User: The target is a (2Fe-2S) ferredoxin domain-containing protein from Cryosericum: MKSLYICMGSACHLKSAQSILDVFRRKIQEHQLEDVVELKGSFCLGMCAEAVPVKVNDTIVHGITVENASEMFDREVMPLIRGA

The starting minibinder has 94 residues: NPPLSDKEIKEILKDFYKIQKLIIKLAKYFVKNNISEDKVEEYIEKHESELFREFRRKLRKLIRKYGKNGFIQEKKEPVILDIRVNIRILRAQQ

The two are predicted to dock like this:
Amino acid sequence: MKSLYICMGSACHLKSAQSILDVFRRKIQEHQLEDVVELKGSFCLGMCAEAVPVKVNDTIVHGITVENASEMFDREVMPLIRGA
Amino acid sequence: NPPLSDKEIKEILKDFYKIQKLIIKLAKYFVKNNISEDKVEEYIEKHESELFREFRRKLRKLIRKYGKNGFIQEKKEPVILDIRVNIRILRAQQ
């Protein structure tokens, strides 16, 4: 079971974090990842000014926005969830 | 572990909003008093004022609520960084 943390720090835009959480929940459900990854929250993960950082276990993915969340999940986050 | 419901996510965001407001107040304290961000860890652990006591109480409550189910980690480094980032933002606005 891997942990997917979404930044919920005070510099992160909470509305953006909520939207990204919703996209990631839908993606996890669509790909049937509920038994592989658990969605979590974190205080600041760094570089929060324009984008919402996320973390899969100990690996941080930067640059996620509401606009690119679906693409970034598929391209950057999913490989970390499924990878060894 | 069941997936988070819409209701649970809204409650989590509401609880995080409360502590985020305190983090901003802490950062303003550092800026107002010209205190180095290097001292954030010392102040959040030891400084005795109502502001820092309230922060410690709310942080402990949030960790108790969401640390038990593993939603957040009990690590101080992200909290310290959160305050430091806000100090940097406020100083850049001056």

Where do they meet?

Advisor: Binder helices 1 and 4 cover target loop residues M8 to S10, F43 and C44. Helix 1 also reaches target Q18 and R25, while a binder loop lies along target strand residues K40 and G41. All structures and outcomes here are computed, with no experimental confirmation.

User: What do the binder substitutions I12R and D82L do together?

Advisor: I12 touches target M8, and D82 hydrogen-bonds to target S10. The design is far inferior by the score to the parent sequence, meaning the best so far. No reliable pose emerges; burying a charge or losing hydrogen bonds could be responsible.

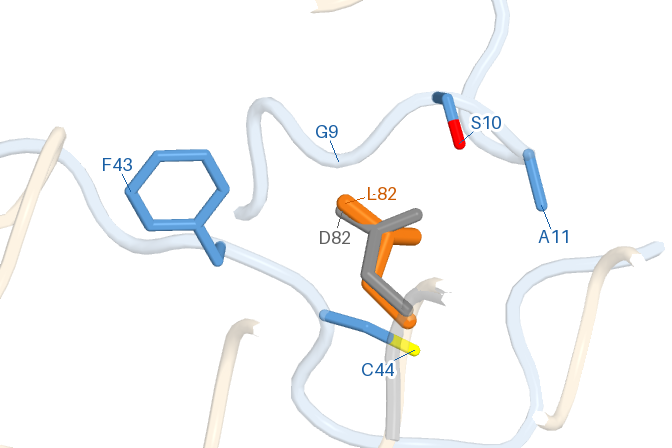
D82L laid onto the parent's pose near target S10 and C44, with the old side chain gray, the new orange and target residues blue. Only one of the repeated predictions is pictured each time, with dashes for its possible hydrogen bonds; only those that persist from model to model count as bonds in the text.

User: And P78I, in helix 4?

Advisor: P78 rests against target F43. The substitution is predicted to destabilize the complex. The binder's placement becomes uncertain, so contacts offer no explanation.

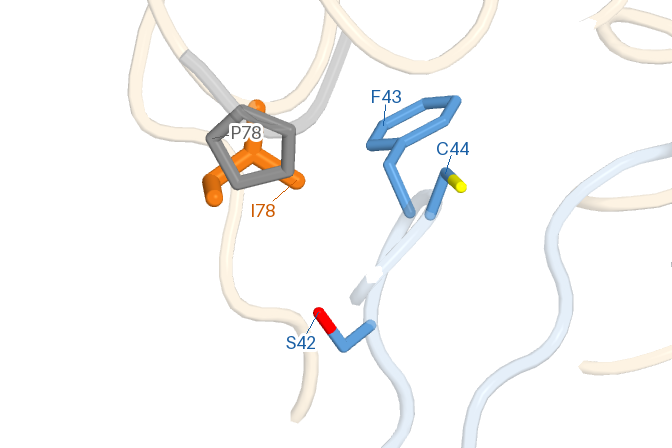
P78I beside target S42, F43 and C44.

User: What about I72Y?

Advisor: Loop residue I72 only grazes target G41. This design underperforms in silico. Tyrosine reaches target S42 and F43, but binder Q20 leaves target L14, so the ring may shift the fit elsewhere.

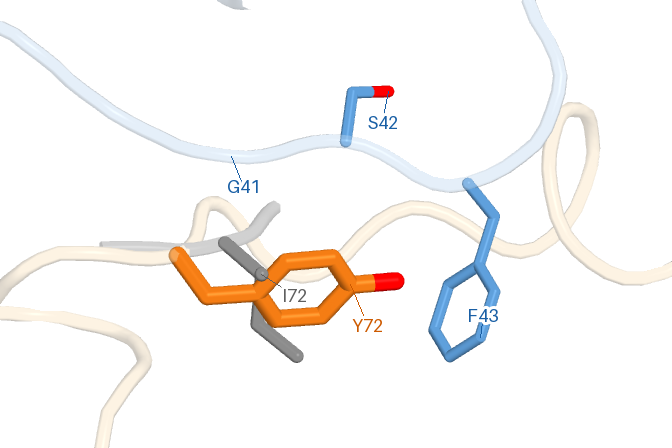
I72Y near target G41, S42 and F43.

User: How does L62K fare?

Advisor: L62, in helix 3, contacts target F43. The design is predicted to bind more weakly. It has no dependable pose, perhaps because a charge suits the hydrophobic surroundings of that ring poorly.

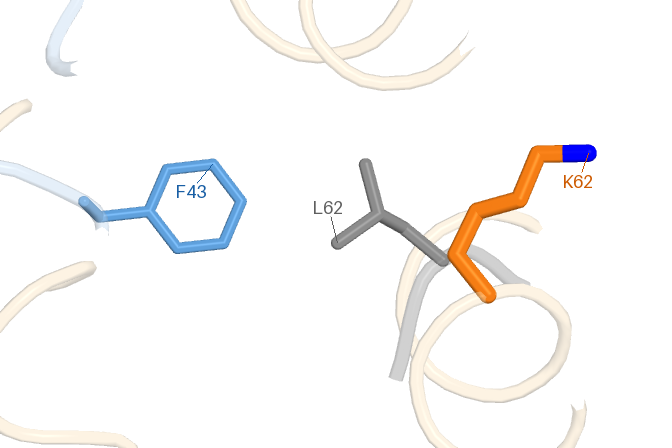
L62K with target F43.

User: Suppose helix 1 takes L13Y and F16Y.

Advisor: L13 touches target M8 and Q18, while F16 bridges target M8 and F43. The pair is inferior by the score. Y13 adds packing and hydrogen bonds to the target backbone at A17 and Q18, and Y16 keeps its partners, but binder I23 loses target S10. The extra bulk may displace the helix.

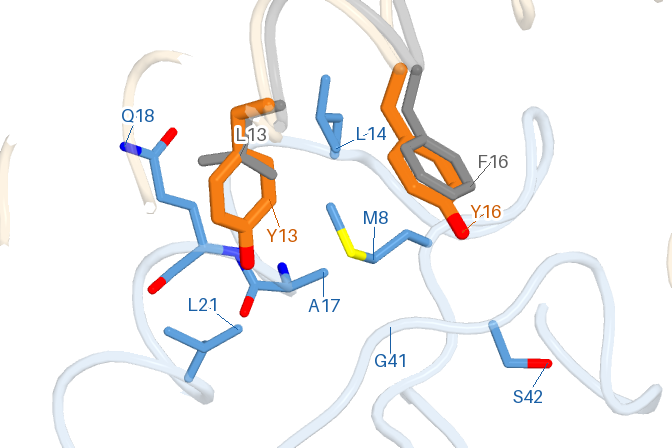
L13Y and F16Y near target M8, A17 and Q18.

User: What happens with F71I?

Advisor: Loop residue F71 lies against target M8 and K40 and pairs backbones with target G41. Isoleucine underperforms in silico. The pose is unresolved; possibly the aromatic ring holds this loop in place.

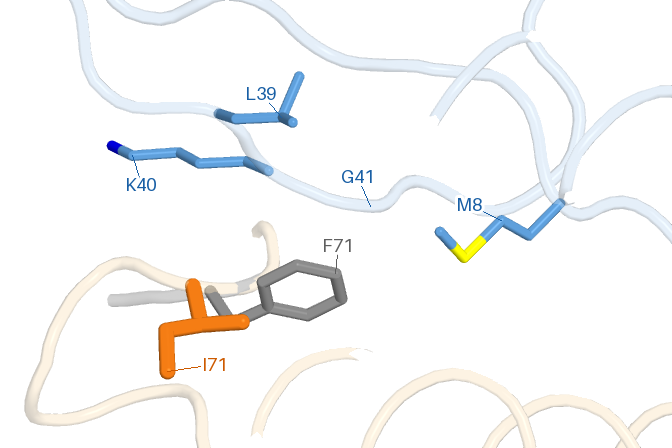
F71I beside target M8, K40 and G41.

User: And Q20N with V79I?

Advisor: Q20, in helix 1, hydrogen-bonds to the target backbone at M8 and G9; V79, in helix 4, touches target F43. This design is predicted to bind much more tightly and becomes the parent sequence. N20 adds a bond to the target S10 backbone, I79 stays on target F43, and binder I24 reaches target S10. The shorter amide may draw the loop closer while isoleucine fills more space, though their effects cannot be separated.

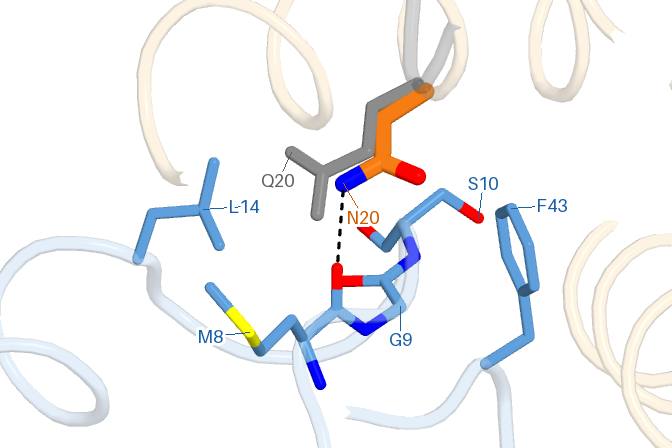
Q20N at target M8, G9 and S10.

User: What if those positions take N20S and I79M?

Advisor: N20 bonds to the target backbone from M8 to S10, and I79 meets target F43. The design underperforms badly in silico. M79 keeps its partner, but S20 loses those bonds, probably being too short to span the loop.

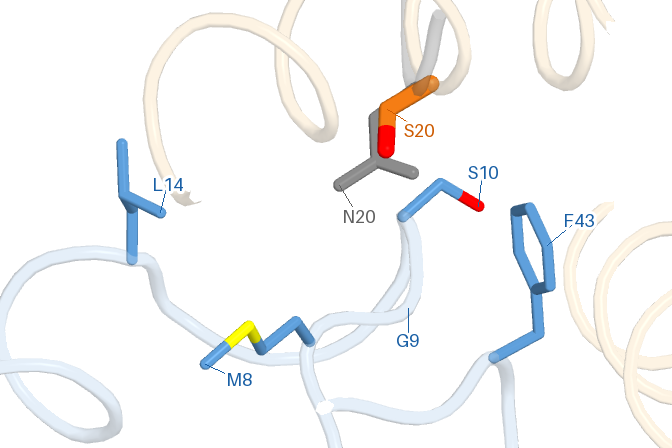
N20S at target M8, G9 and S10.

User: How about V85Y, in helix 4?

Advisor: V85 sits against target C44. Weaker binding is predicted. Tyrosine contacts target A11 instead, suggesting that it is too large for valine's spot.

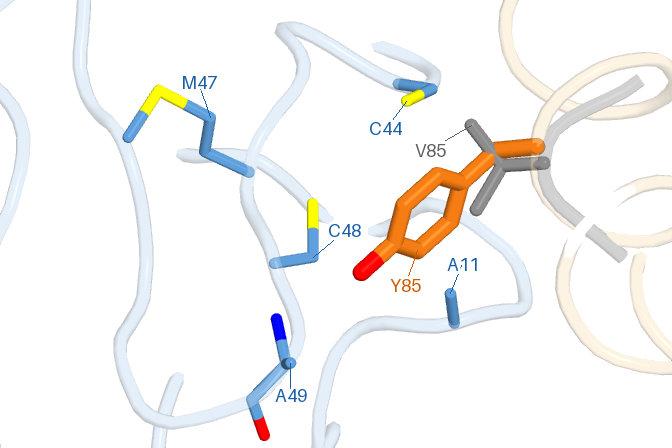
V85Y near target A11 and C44.

User: What do S5Q and I89S do?

Advisor: Loop residue S5 brushes target R25, and I89 in helix 4 brushes target A11. The design is inferior by the score. Q5 remains marginal, S89 has no lasting contact, and binder I23 loses target S10. These small changes leave the cause unclear.

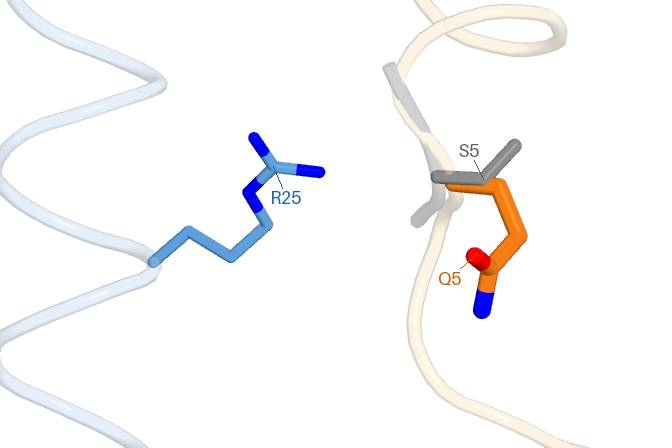
S5Q beside target R25.

User: And Q73D?

Advisor: Loop residue Q73 leans on target Y5. The substitution is predicted to stabilize the complex and is carried forward. D73 hydrogen-bonds to that tyrosine and forms a salt bridge with target K40. These gains likely outweigh the lost backbone bond from binder G70 to the same lysine.

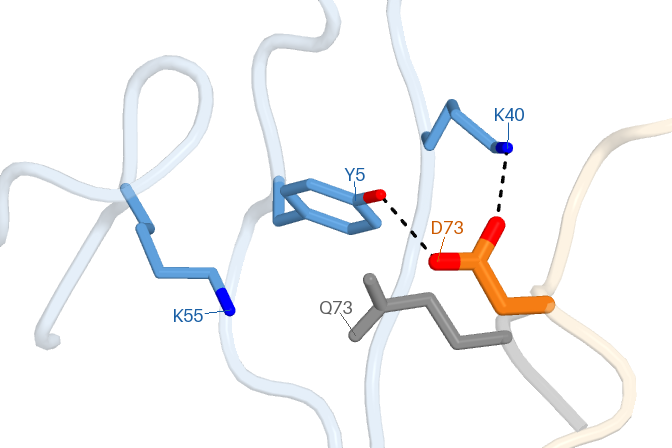
Q73D among target Y5, K40 and K55.

User: What about L13M with N86H?

Advisor: L13 now touches target M8, L14 and Q18, and N86 in helix 4 hydrogen-bonds to target S10. The design outperforms the parent sequence in silico and replaces it. M13 retains target M8 and Q18, while H86 both bonds to and presses against target S10, although binder N20 loses its bond there. Flexible methionine, the broader histidine or both may improve the fit.

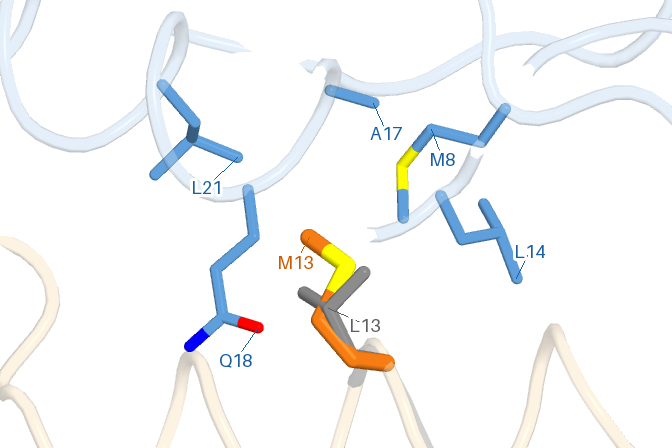
L13M near target M8, L14 and Q18.

User: How do N20M and P78I fare?

Advisor: N20 bonds to the target backbone at M8 and G9, and P78 touches target F43. The pair is predicted to destabilize the complex greatly. Both new residues add packing, but methionine cannot replace the amide's hydrogen bonds. That loss probably matters, though P78I also underperforms alone.

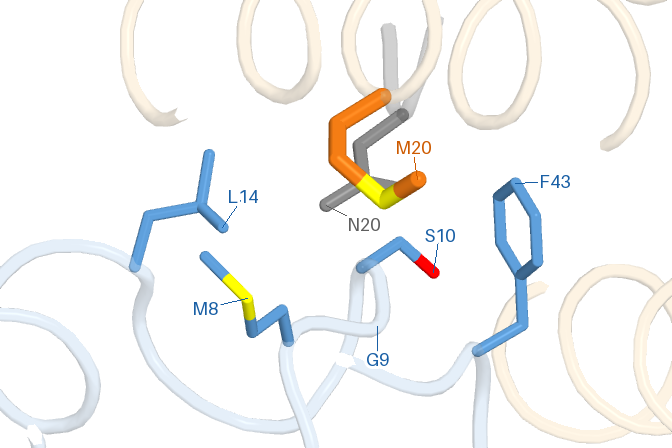
N20M near target G9, S10, L14 and F43.

User: And D73Y with I79K?

Advisor: D73 engages target Y5 and K40, while I79 contacts target F43. By the score, this design is far inferior. Y73 gains hydrogen bonds to target G41 and K55 but gives up the salt bridge, and K79 brings a charge beside target F43. Either could be costly.

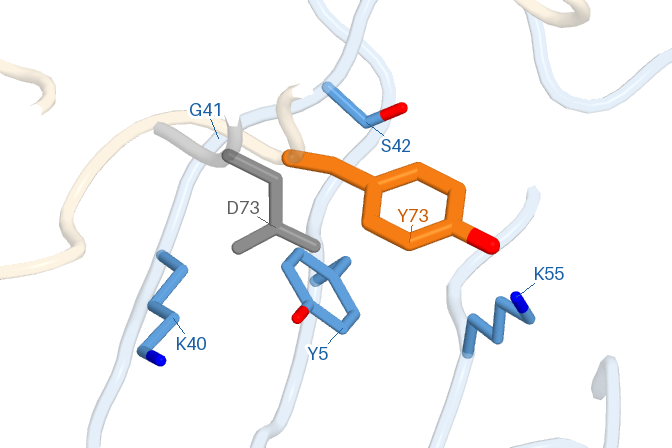
D73Y among target Y5, K40, G41 and K55.

User: What happens with I9M and F16M?

Advisor: I9, in helix 1, spans target Q18, L21 and R25, and F16 touches target M8 and F43. Much weaker binding is predicted. M9 keeps only target L21, and although M16 retains its partners, binder I12 loses target M8. Packing along the helix seems to loosen.

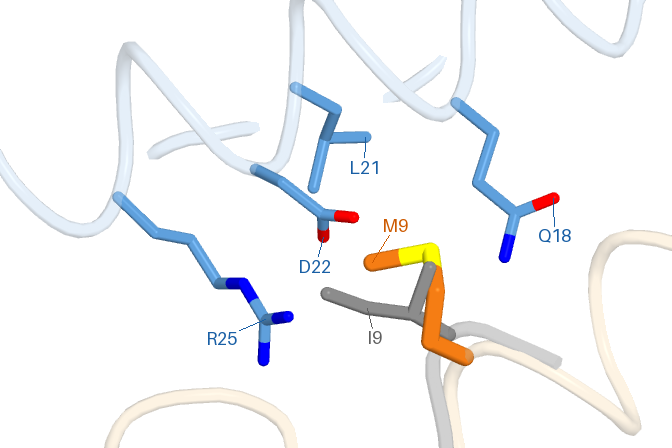
I9M near target Q18, L21 and R25.

User: What about F16K with D73L?

Advisor: F16 lies between target M8 and F43, and D73 bonds to target Y5 and K40. The design underperforms severely in silico. No trustworthy pose results, plausibly because a charge enters a hydrophobic patch while leucine cannot form the salt bridge.

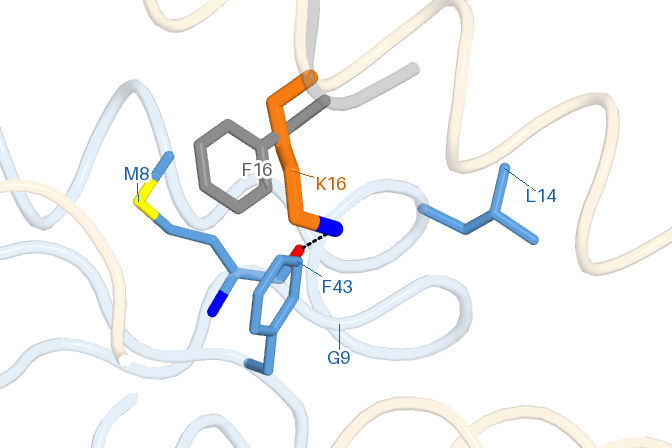
F16K near target M8 and F43.

User: And F16Y alone?

Advisor: F16 again starts against target M8 and F43. The design is predicted to bind more weakly. Y16 keeps both, but binder I9 loses target Q18 and binder I12 loses target M8, suggesting that even a hydroxyl disturbs neighboring packing.

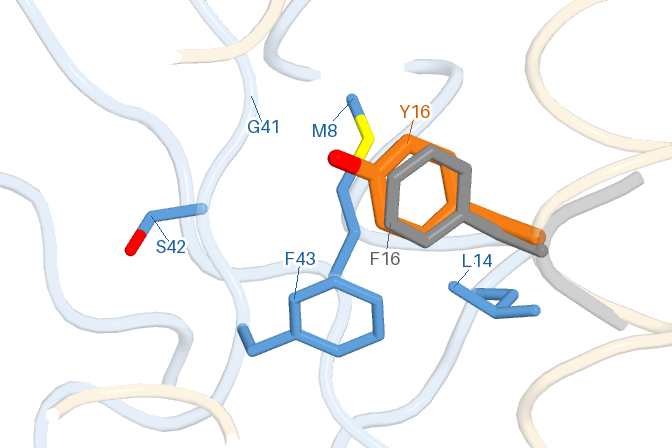
F16Y near target M8, S42 and F43.

User: Which design is best overall?

Advisor: The one carrying L13M, Q20N, Q73D, V79I and N86H, which is far superior to the start by the score and has a confidently predicted interface: NPPLSDKEIKEIMKDFYKINKLIIKLAKYFVKNNISEDKVEEYIEKHESELFREFRRKLRKLIRKYGKNGFIDEKKEPIILDIRVHIRILRAQQ

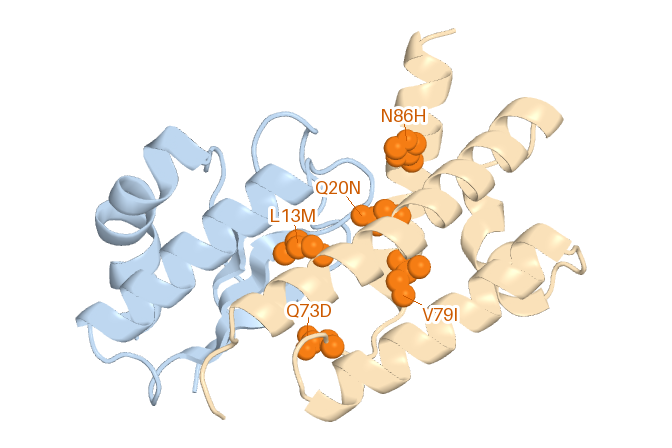
The final complex, with the target pale blue, the binder pale orange and side chains that differ from the start as orange spheres.

User: What does this target want from a binder?

Advisor: The predictions favor hydrophobic cover for target M8 and F43, supplied by binder I12, M13, F16, L62, F71, P78 and I79. Around target G9 and S10, they favor hydrogen-bonding side chains: binder N20, D82 and H86. Binder position 73 suits a short acid facing target Y5 and K40, the only gain traced to a single substitution.

They disfavor charges in the hydrophobic patch, tyrosine at binder positions 16, 72 or 85, and isoleucine at 71 or 78. Designs that drop the amide at 20 or the acid at 73 or 82 fare far worse, though each also carries another substitution. Extra contacts alone do not ensure tighter predicted binding.